# Mutating a nanobody against a helix-turn-helix regulator

The target is a helix-turn-helix transcriptional regulator from the Burkholderia cepacia complex.

Target sequence: MRTSVQSPPAKPAPLKLYRIAEVARMLGVCRATVYNLVRDDRLTLVKIGRRASGITAASVEALVTNRSVE

Starting nanobody, numbered sequentially along the chain: QVQLVESGGGSAQPGGSLRLSCAVSGSISNLDSLGWFRQAPGKQRELVARIRKAGGSTNYADSVKGRFTISRDNGWNTVYLQSNSLKPEDSAVYYCNVLLPEPDGPGLESYWGQGTQVTVSS

Predicted structure:
């Protein structure tokens, strides 16, 4: 909300995002499968801009490091 | 376009309750699901609850099961989160989320609200 000149951001490290195609390549799956993972809340989709979307790096990391029961 | 406006955030006492609301407007006749997420400082954004239009199934994070209830109105224009038995660890910014199918393929569009702060005093 507030743009501050004096302070480094106190908020968390910037959200790293991957494009859909990049995630598909990283996981070895098609784009449709990436979207199904989003529907299942296994990946988190956010908009980057008006016509672009990305997958949060945190959700990709969670998926590849612990997909058993979580 | 889809717009989401959260309300109902604020301060609560431990053991208290808050009801969060999210008004969803725009072209949402095809919506896949509505959800609530939260993010505490220094943590990643996490799913709290999701309700799917097809079948009406719900999914909850383990940390809120039995305490939080997701619901919606008849028209799927408002999603609610009834948050009972609040604890200090529930303090976070809560975000409303809508998933919509893209009209031209297998993809999704994801829309997020601006977030509403929930603070549970210790």
């Amino acid at each position: 909300m507030r743009t501050s000149v004096q302070s480094p951001p106190a908020k968390p490290a910037p959200l790293k995002l991957y494009r859909i195609a990049e995630v598909a390549r990283m996981l070895g799956v098609c784009r449709a499968t990436v979207y199904n993972l989003v529907r299942d809340d296994r990946l988190t989709l956010v908009k980057i801009g008006r016509r672009a979307s990305g997958i949060t790096a945190a959700s990709v990391e969670a998926l590849v490091t612990n997909r058993s029961v979580e | 376009q889809v717009q989401l406006v959260e309300s109902g955030g604020g301060s609560a006492q431990p053991g208290g309750s808050l009801r969060l609301s999210c008004a969803v407007s725009g072209s949402i006749s095809n919506l896949d699901s509505l959800g609530w997420f939260r993010q505490a400082p220094g943590k990643q954004r996490e799913l709290v609850a999701r309700i799917r239009k097809a079948g009406g199934s719900t999914n909850y994070a383990d940390s809120v099961k039995g305490r939080f209830t997701i619901s919606r109105d008849n028209g799927w224009n408002t999603v609610y989160l009834q948050s009972n038995s609040l604890k200090p660890e529930d303090s976070a910014v809560y975000y409303c989320n809508v998933l919509l199918p893209e009209p031209d393929g297998p993809g999704l569009e994801s829309y997020w609200g601006q977030g509403t702060q929930v603070t549970v005093s210790s």

All structures and binding changes described here are computed predictions, not experimental observations.

## Design 1: Asp32His

Asp32, in the binder's CDR1, packs against target Arg39 and forms a salt bridge with it. The Asp32His form is predicted to grip the target far less tightly than its parent, the starting nanobody. No reliable binding pose emerges, probably because histidine lacks the negative charge that pairs with the arginine.

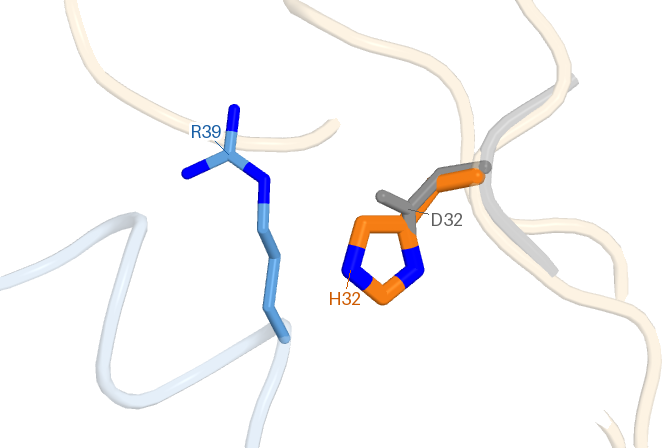
Asp32His overlaid on the parent's pose near target Arg39, with the old side chain gray, the new one orange and target residues blue. Only one of the repeated predictions is pictured each time, with dashes for its possible hydrogen bonds; only those that persist from model to model count as bonds in the text.

## Design 2: Gly107Glu

Gly107, in CDR3, only grazes target Tyr35. As far as predicted binding goes, Gly107Glu is roughly neutral, so the parent stays. The glutamate packs against Tyr35 and forms a salt bridge with target Arg31. These gains may be offset by the cost of desolvating a charge or losing glycine's backbone freedom.

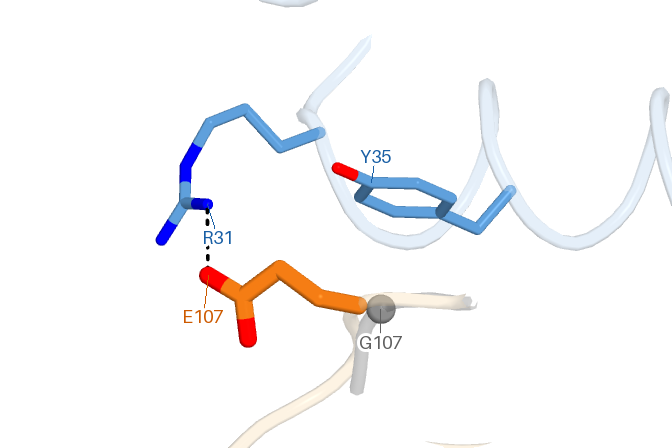
Gly107Glu with target Arg31 and Tyr35.

## Design 3: Ser110Ile

Ser110, in CDR3, rests against Leu45 in a target strand and hydrogen-bonds to its backbone. Variant Ser110Ile behaves in the model as a severely compromised binder. Its placement on the target is uncertain. Isoleucine has no hydroxyl and may be too bulky this close to the strand.

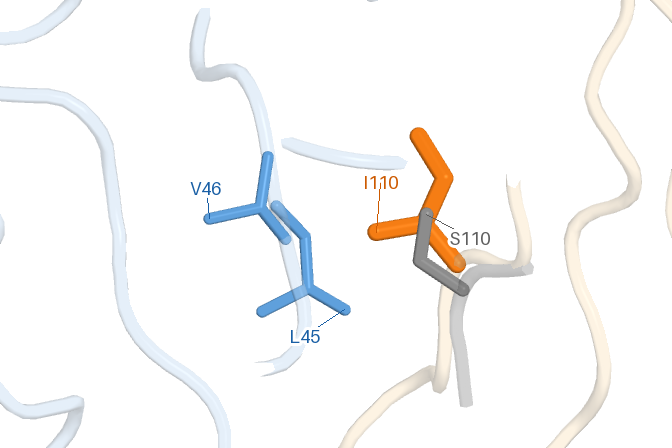
Ser110Ile overlaid on the parent's pose beside target Leu45 and Val46.

## Design 4: Ser110Asp

The same serine, with its hydrogen bond to target Leu45, now becomes aspartate. The Ser110Asp form is expected to hold the target much less tightly. Again there is no dependable pose. Polarity alone seems insufficient: a carboxylate cannot donate a hydrogen bond and is costly to bury against a backbone.

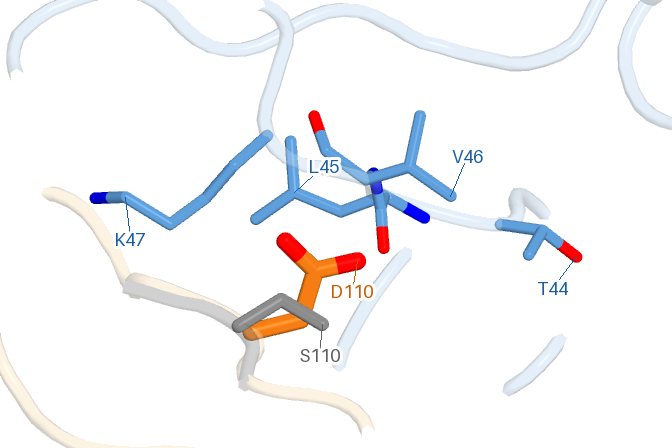
Ser110Asp overlaid on the parent's pose beside target Thr44, Leu45, Val46 and Lys47.

## Design 5: Asp32Phe/Gly107Ala/Ser110Ala

These mutations replace the binder residues that pair with target Arg39, brush Tyr35 and hydrogen-bond to Leu45, respectively. For predicted binding, the combination is strongly detrimental. The model finds no convincing complex. Losing both a salt bridge and a hydroxyl is a plausible cause, but the three effects cannot be separated.

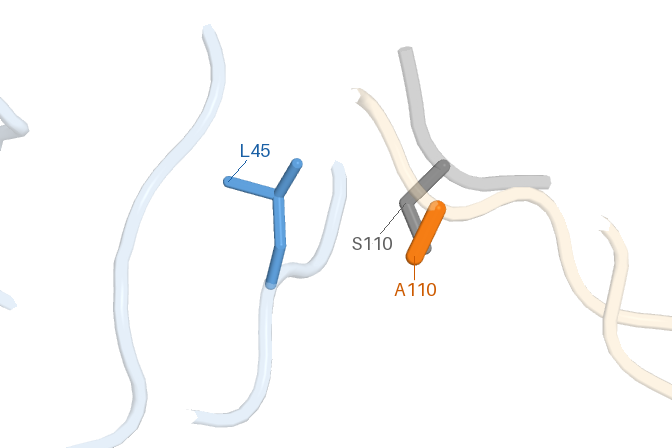
The Ser110Ala mutation overlaid on the parent's pose beside target Leu45.

## Design 6: Ser110Thr

Threonine replaces the binder serine that packs and hydrogen-bonds at target Leu45. Variant Ser110Thr is predicted to be an improved binder and becomes the parent. Thr110 packs against both Leu45 and Val46 of the target, although the hydrogen bond is not seen in this model. Its extra methyl group probably adds packing while the side chain stays small and uncharged, a balance that neither isoleucine nor aspartate offers.

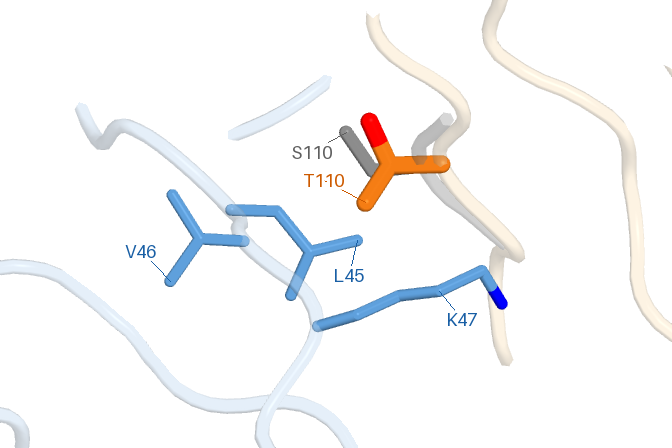
Ser110Thr with target Leu45, Val46 and Lys47.

## Design 7: Arg50His

Arg50, in CDR2, packs against Asp41 in a target loop and forms a salt bridge with it. The Arg50His form has a far weaker computed grip than the Ser110Thr parent. It yields no trustworthy pose. Histidine is shorter and mostly uncharged, so it probably cannot maintain the ion pair.

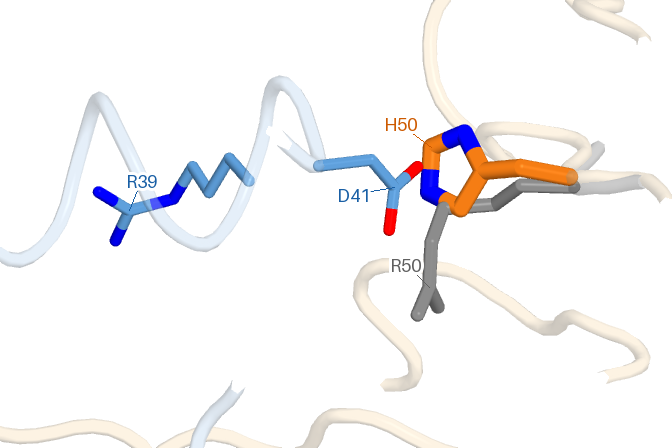
Arg50His overlaid on the parent's pose near target Arg39 and Asp41.

## Design 8: Pro106Leu

Pro106, in CDR3, packs against Ala32 in a target helix. Where modelled binding is concerned, Pro106Leu is highly detrimental. The binder shifts, and Leu106 only skims target Ile20, Arg31 and Tyr35. Binder Phe37 gains contact with target Asp41, and binder Arg50 with target Arg39. However, binder Asp32, Gln44 and Leu47 lose their packing against target Arg39, Ala58 and Asp41, respectively. Leucine's shape may fit poorly in proline's place, unsettling the wider interface.

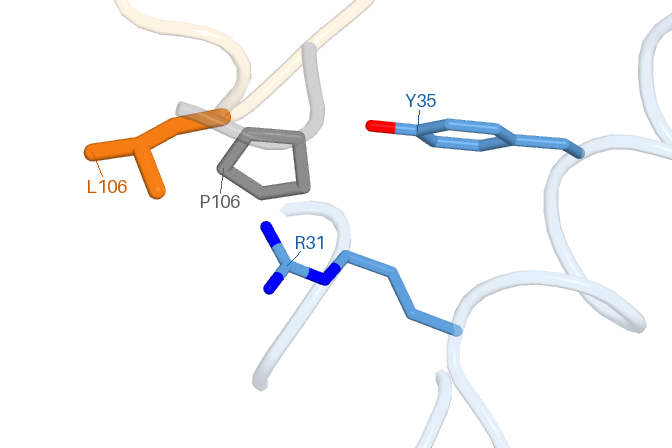
Pro106Leu near target Arg31 and Tyr35, with the parent overlaid on the new pose.

## Design 9: Leu108Arg

Leu108, in CDR3, lies against the target's helical residues Tyr35, Val38 and Arg39. Variant Leu108Arg is computed to be a badly compromised binder. The new arginine still touches Tyr35 and Arg39, but brings its positive charge close to the latter. Binder Asp32 also stops packing against Arg39, and binder Leu99 leaves Val38. Charge repulsion and poorer hydrophobic packing are the likely causes.

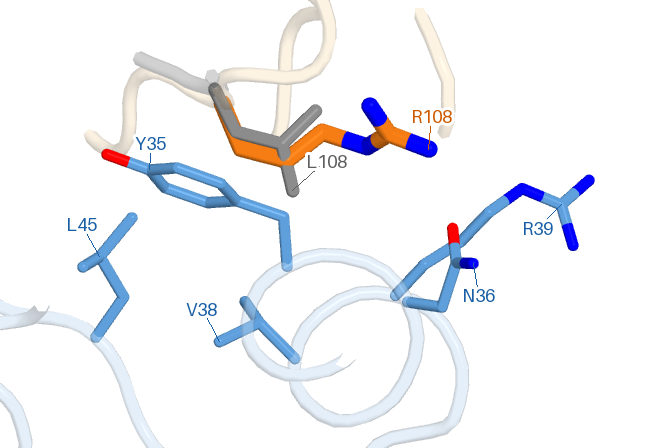
Leu108Arg with target Tyr35, Asn36, Val38, Arg39 and Leu45.

## Design 10: Gly107Trp

In the current parent, Gly107 makes only glancing contact with target Tyr35 and Arg39. The Gly107Trp form is predicted to grip far less tightly. The model cannot place it with confidence. Since flexible glutamate is tolerated here, the rigid bulk of the indole ring is the likelier problem.

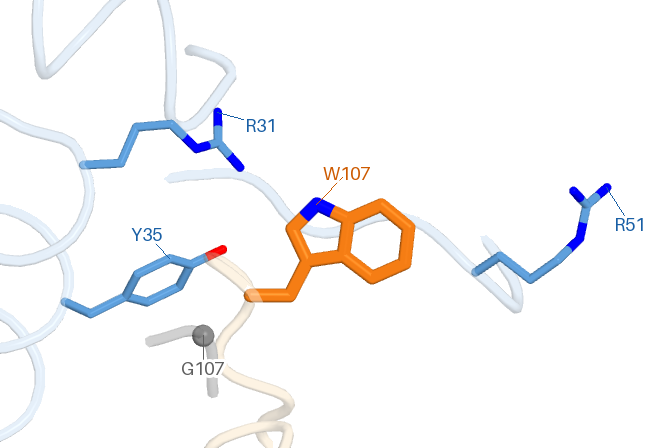
Gly107Trp overlaid on the parent's pose near target Arg31, Tyr35 and Arg51.

## Design 11: Pro106Ile

The binder proline that rests on target Ala32 now becomes isoleucine. As far as predicted binding goes, Pro106Ile is beneficial, and it joins Ser110Thr in the parent. Ile106 keeps the Ala32 contact, while binder Glu102 and Asp104 gain salt bridges to target Arg31. Unlike leucine, isoleucine branches at its β-carbon, which may hold CDR3 in a shape that presents these acidic residues to the arginine.

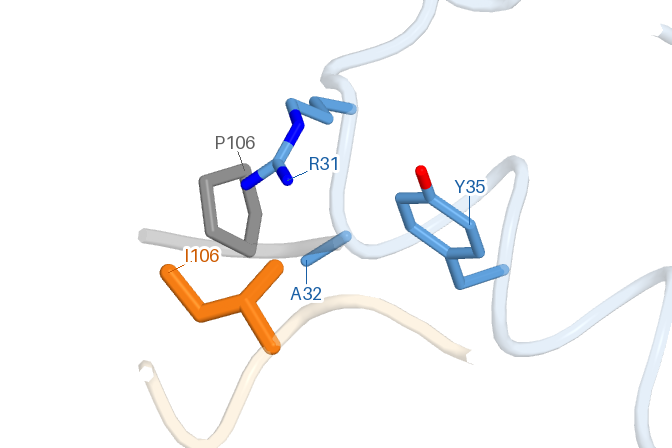
Pro106Ile with target Arg31, Ala32 and Tyr35.

## Design 12: Ile106Pro/Glu109Asp/Thr110Ala

In the parent's CDR3, Ile106 packs against target Ala32, Glu109 lightly touches Lys47, and Thr110 covers Leu45 and Val46. The triple variant behaves in the model as a compromised binder and is not kept. Asp109 gains a salt bridge to target Lys47, but the pose moves. Pro106 merely brushes Tyr35, Ala110 packs only against Leu45, and both salt bridges to target Arg31 disappear. These losses probably outweigh the new ion pair, though no single mutation can be blamed.

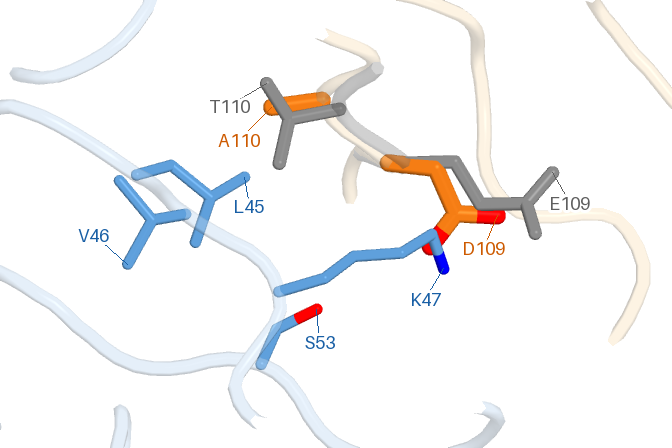
Thr110Ala and Glu109Asp with target Leu45, Val46, Lys47 and Ser53.

## Design 13: Ile106Tyr/Leu108Ile/Thr110Gln

Binder Ile106 meets target Ala32, Leu108 meets Tyr35, Val38 and Arg39, and Thr110 meets Leu45 and Val46. With all three replaced, the binder's expected grip is much weaker. No credible pose is found. The larger side chains at 106 and 110 may crowd the interface, but their individual effects are unknown.

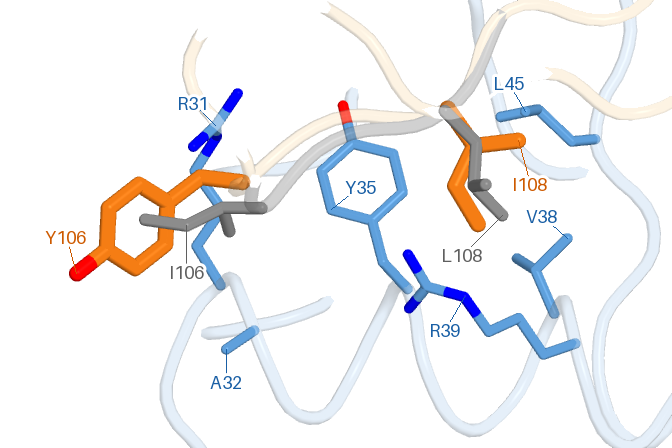
Leu108Ile and Ile106Tyr overlaid on the parent's pose near target Arg31, Ala32, Tyr35, Val38, Arg39 and Leu45.

## Design 14: Leu34Met/Leu100Ile/Leu108Val

Leu34 in CDR1 and Leu100 in CDR3 have no persistent contact with the target, whereas Leu108 packs against its Tyr35, Val38 and Arg39. For computed binding, this combination is beneficial, and all three mutations enter the parent.

Met34 and Ile100 likewise make no lasting contact. Val108 keeps Tyr35 and Arg39, but neither it nor binder Leu99 now packs against Val38. The backbone of binder Ile106 gains a hydrogen bond to target Arg39, and Thr110 gains one to the target's Leu45 backbone. The mutations may together seat CDR3 better, but none can be credited alone.

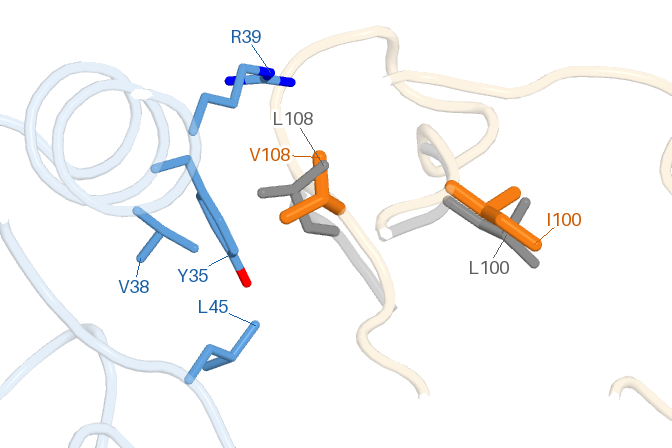
Leu108Val and Leu100Ile with target Tyr35, Val38, Arg39 and Leu45.

## Design 15: Asp32His

This mutation returns in the new parent, where binder Asp32 still packs and pairs with target Arg39. Variant Asp32His is again predicted to be a greatly compromised binder. It has no well-defined pose, suggesting that the gains in CDR3 cannot replace this salt bridge.

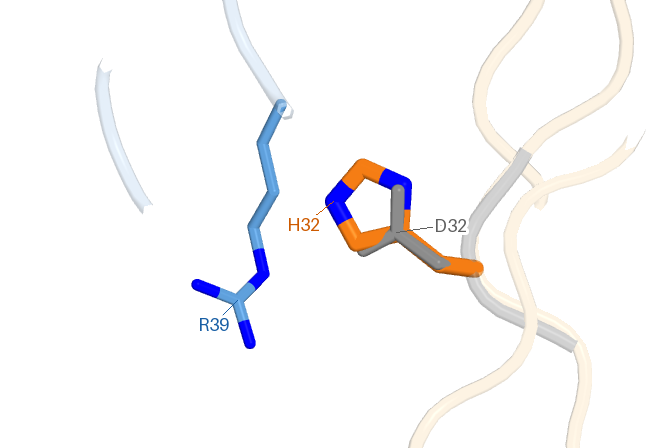
Asp32His overlaid on the current parent's pose near target Arg39.

## Design 16: Gly107Gln

The backbone of binder Gly107 now hydrogen-bonds to target Arg39. The Gly107Gln form is modelled to grip about as tightly as the parent, which is retained. Gln107 packs against and hydrogen-bonds to target Tyr35, and binder Leu99 regains Val38. However, the backbone bond from position 107 is no longer seen, and binder Val108 loses Tyr35. The gains and losses appear to cancel.

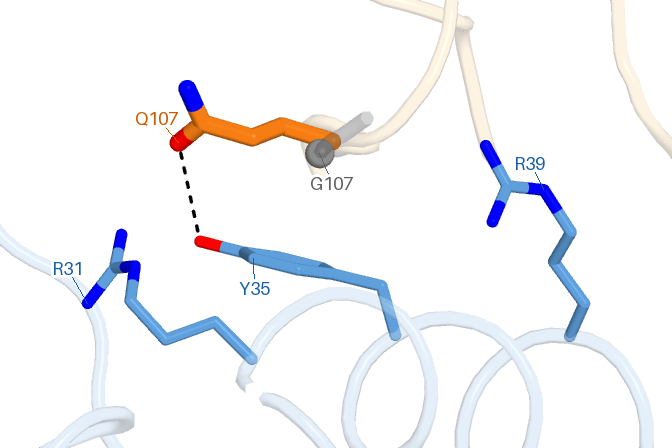
Gly107Gln with target Arg31, Tyr35 and Arg39.

## The best design

Design 14, which carries Leu34Met/Leu100Ile/Pro106Ile/Leu108Val/Ser110Thr in all, ranks best. It is predicted to bind far better than the starting nanobody, with a confidently modelled interface.

Final sequence: QVQLVESGGGSAQPGGSLRLSCAVSGSISNLDSMGWFRQAPGKQRELVARIRKAGGSTNYADSVKGRFTISRDNGWNTVYLQSNSLKPEDSAVYYCNVLIPEPDGIGVETYWGQGTQVTVSS

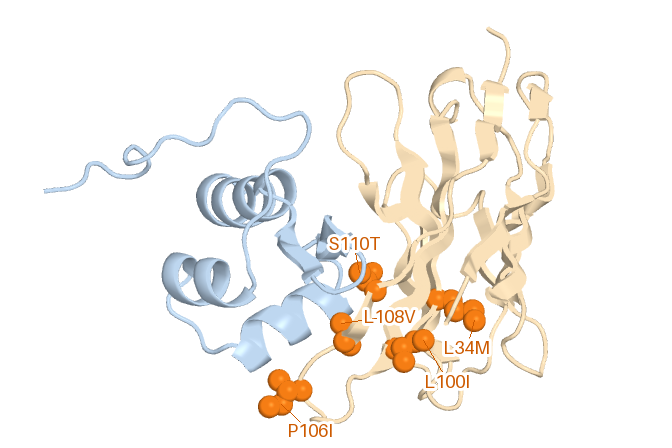
The whole final complex, with the target pale blue, the binder pale orange and side chains that differ from the start as orange spheres.

## What this target wants

The predictions favor complementary charges: binder Asp32 against target Arg39, Arg50 against target Asp41, and Glu102 and Asp104 against target Arg31.

Along the target's helical surface, they favor compact hydrophobic side chains in CDR3. Isoleucine suits position 106, and valine suits 108, at least alongside Met34 and Ile100. Glycine suffices at 107, where glutamate and glutamine add contacts without a clear predicted gain.

At the target's strand, small, uncharged Thr110 is preferred. Binder Tyr111 and Trp112 pack along target Thr44, Val46 and Lys47, while Gln44, Leu47 and Arg52 contact target Ala58, Asp41 and Arg39, respectively. These five binder positions remain untested.

The predictions disfavor removing the charge at binder position 32 or 50, or introducing leucine at 106, tryptophan at 107, arginine at 108, or isoleucine or aspartate at 110.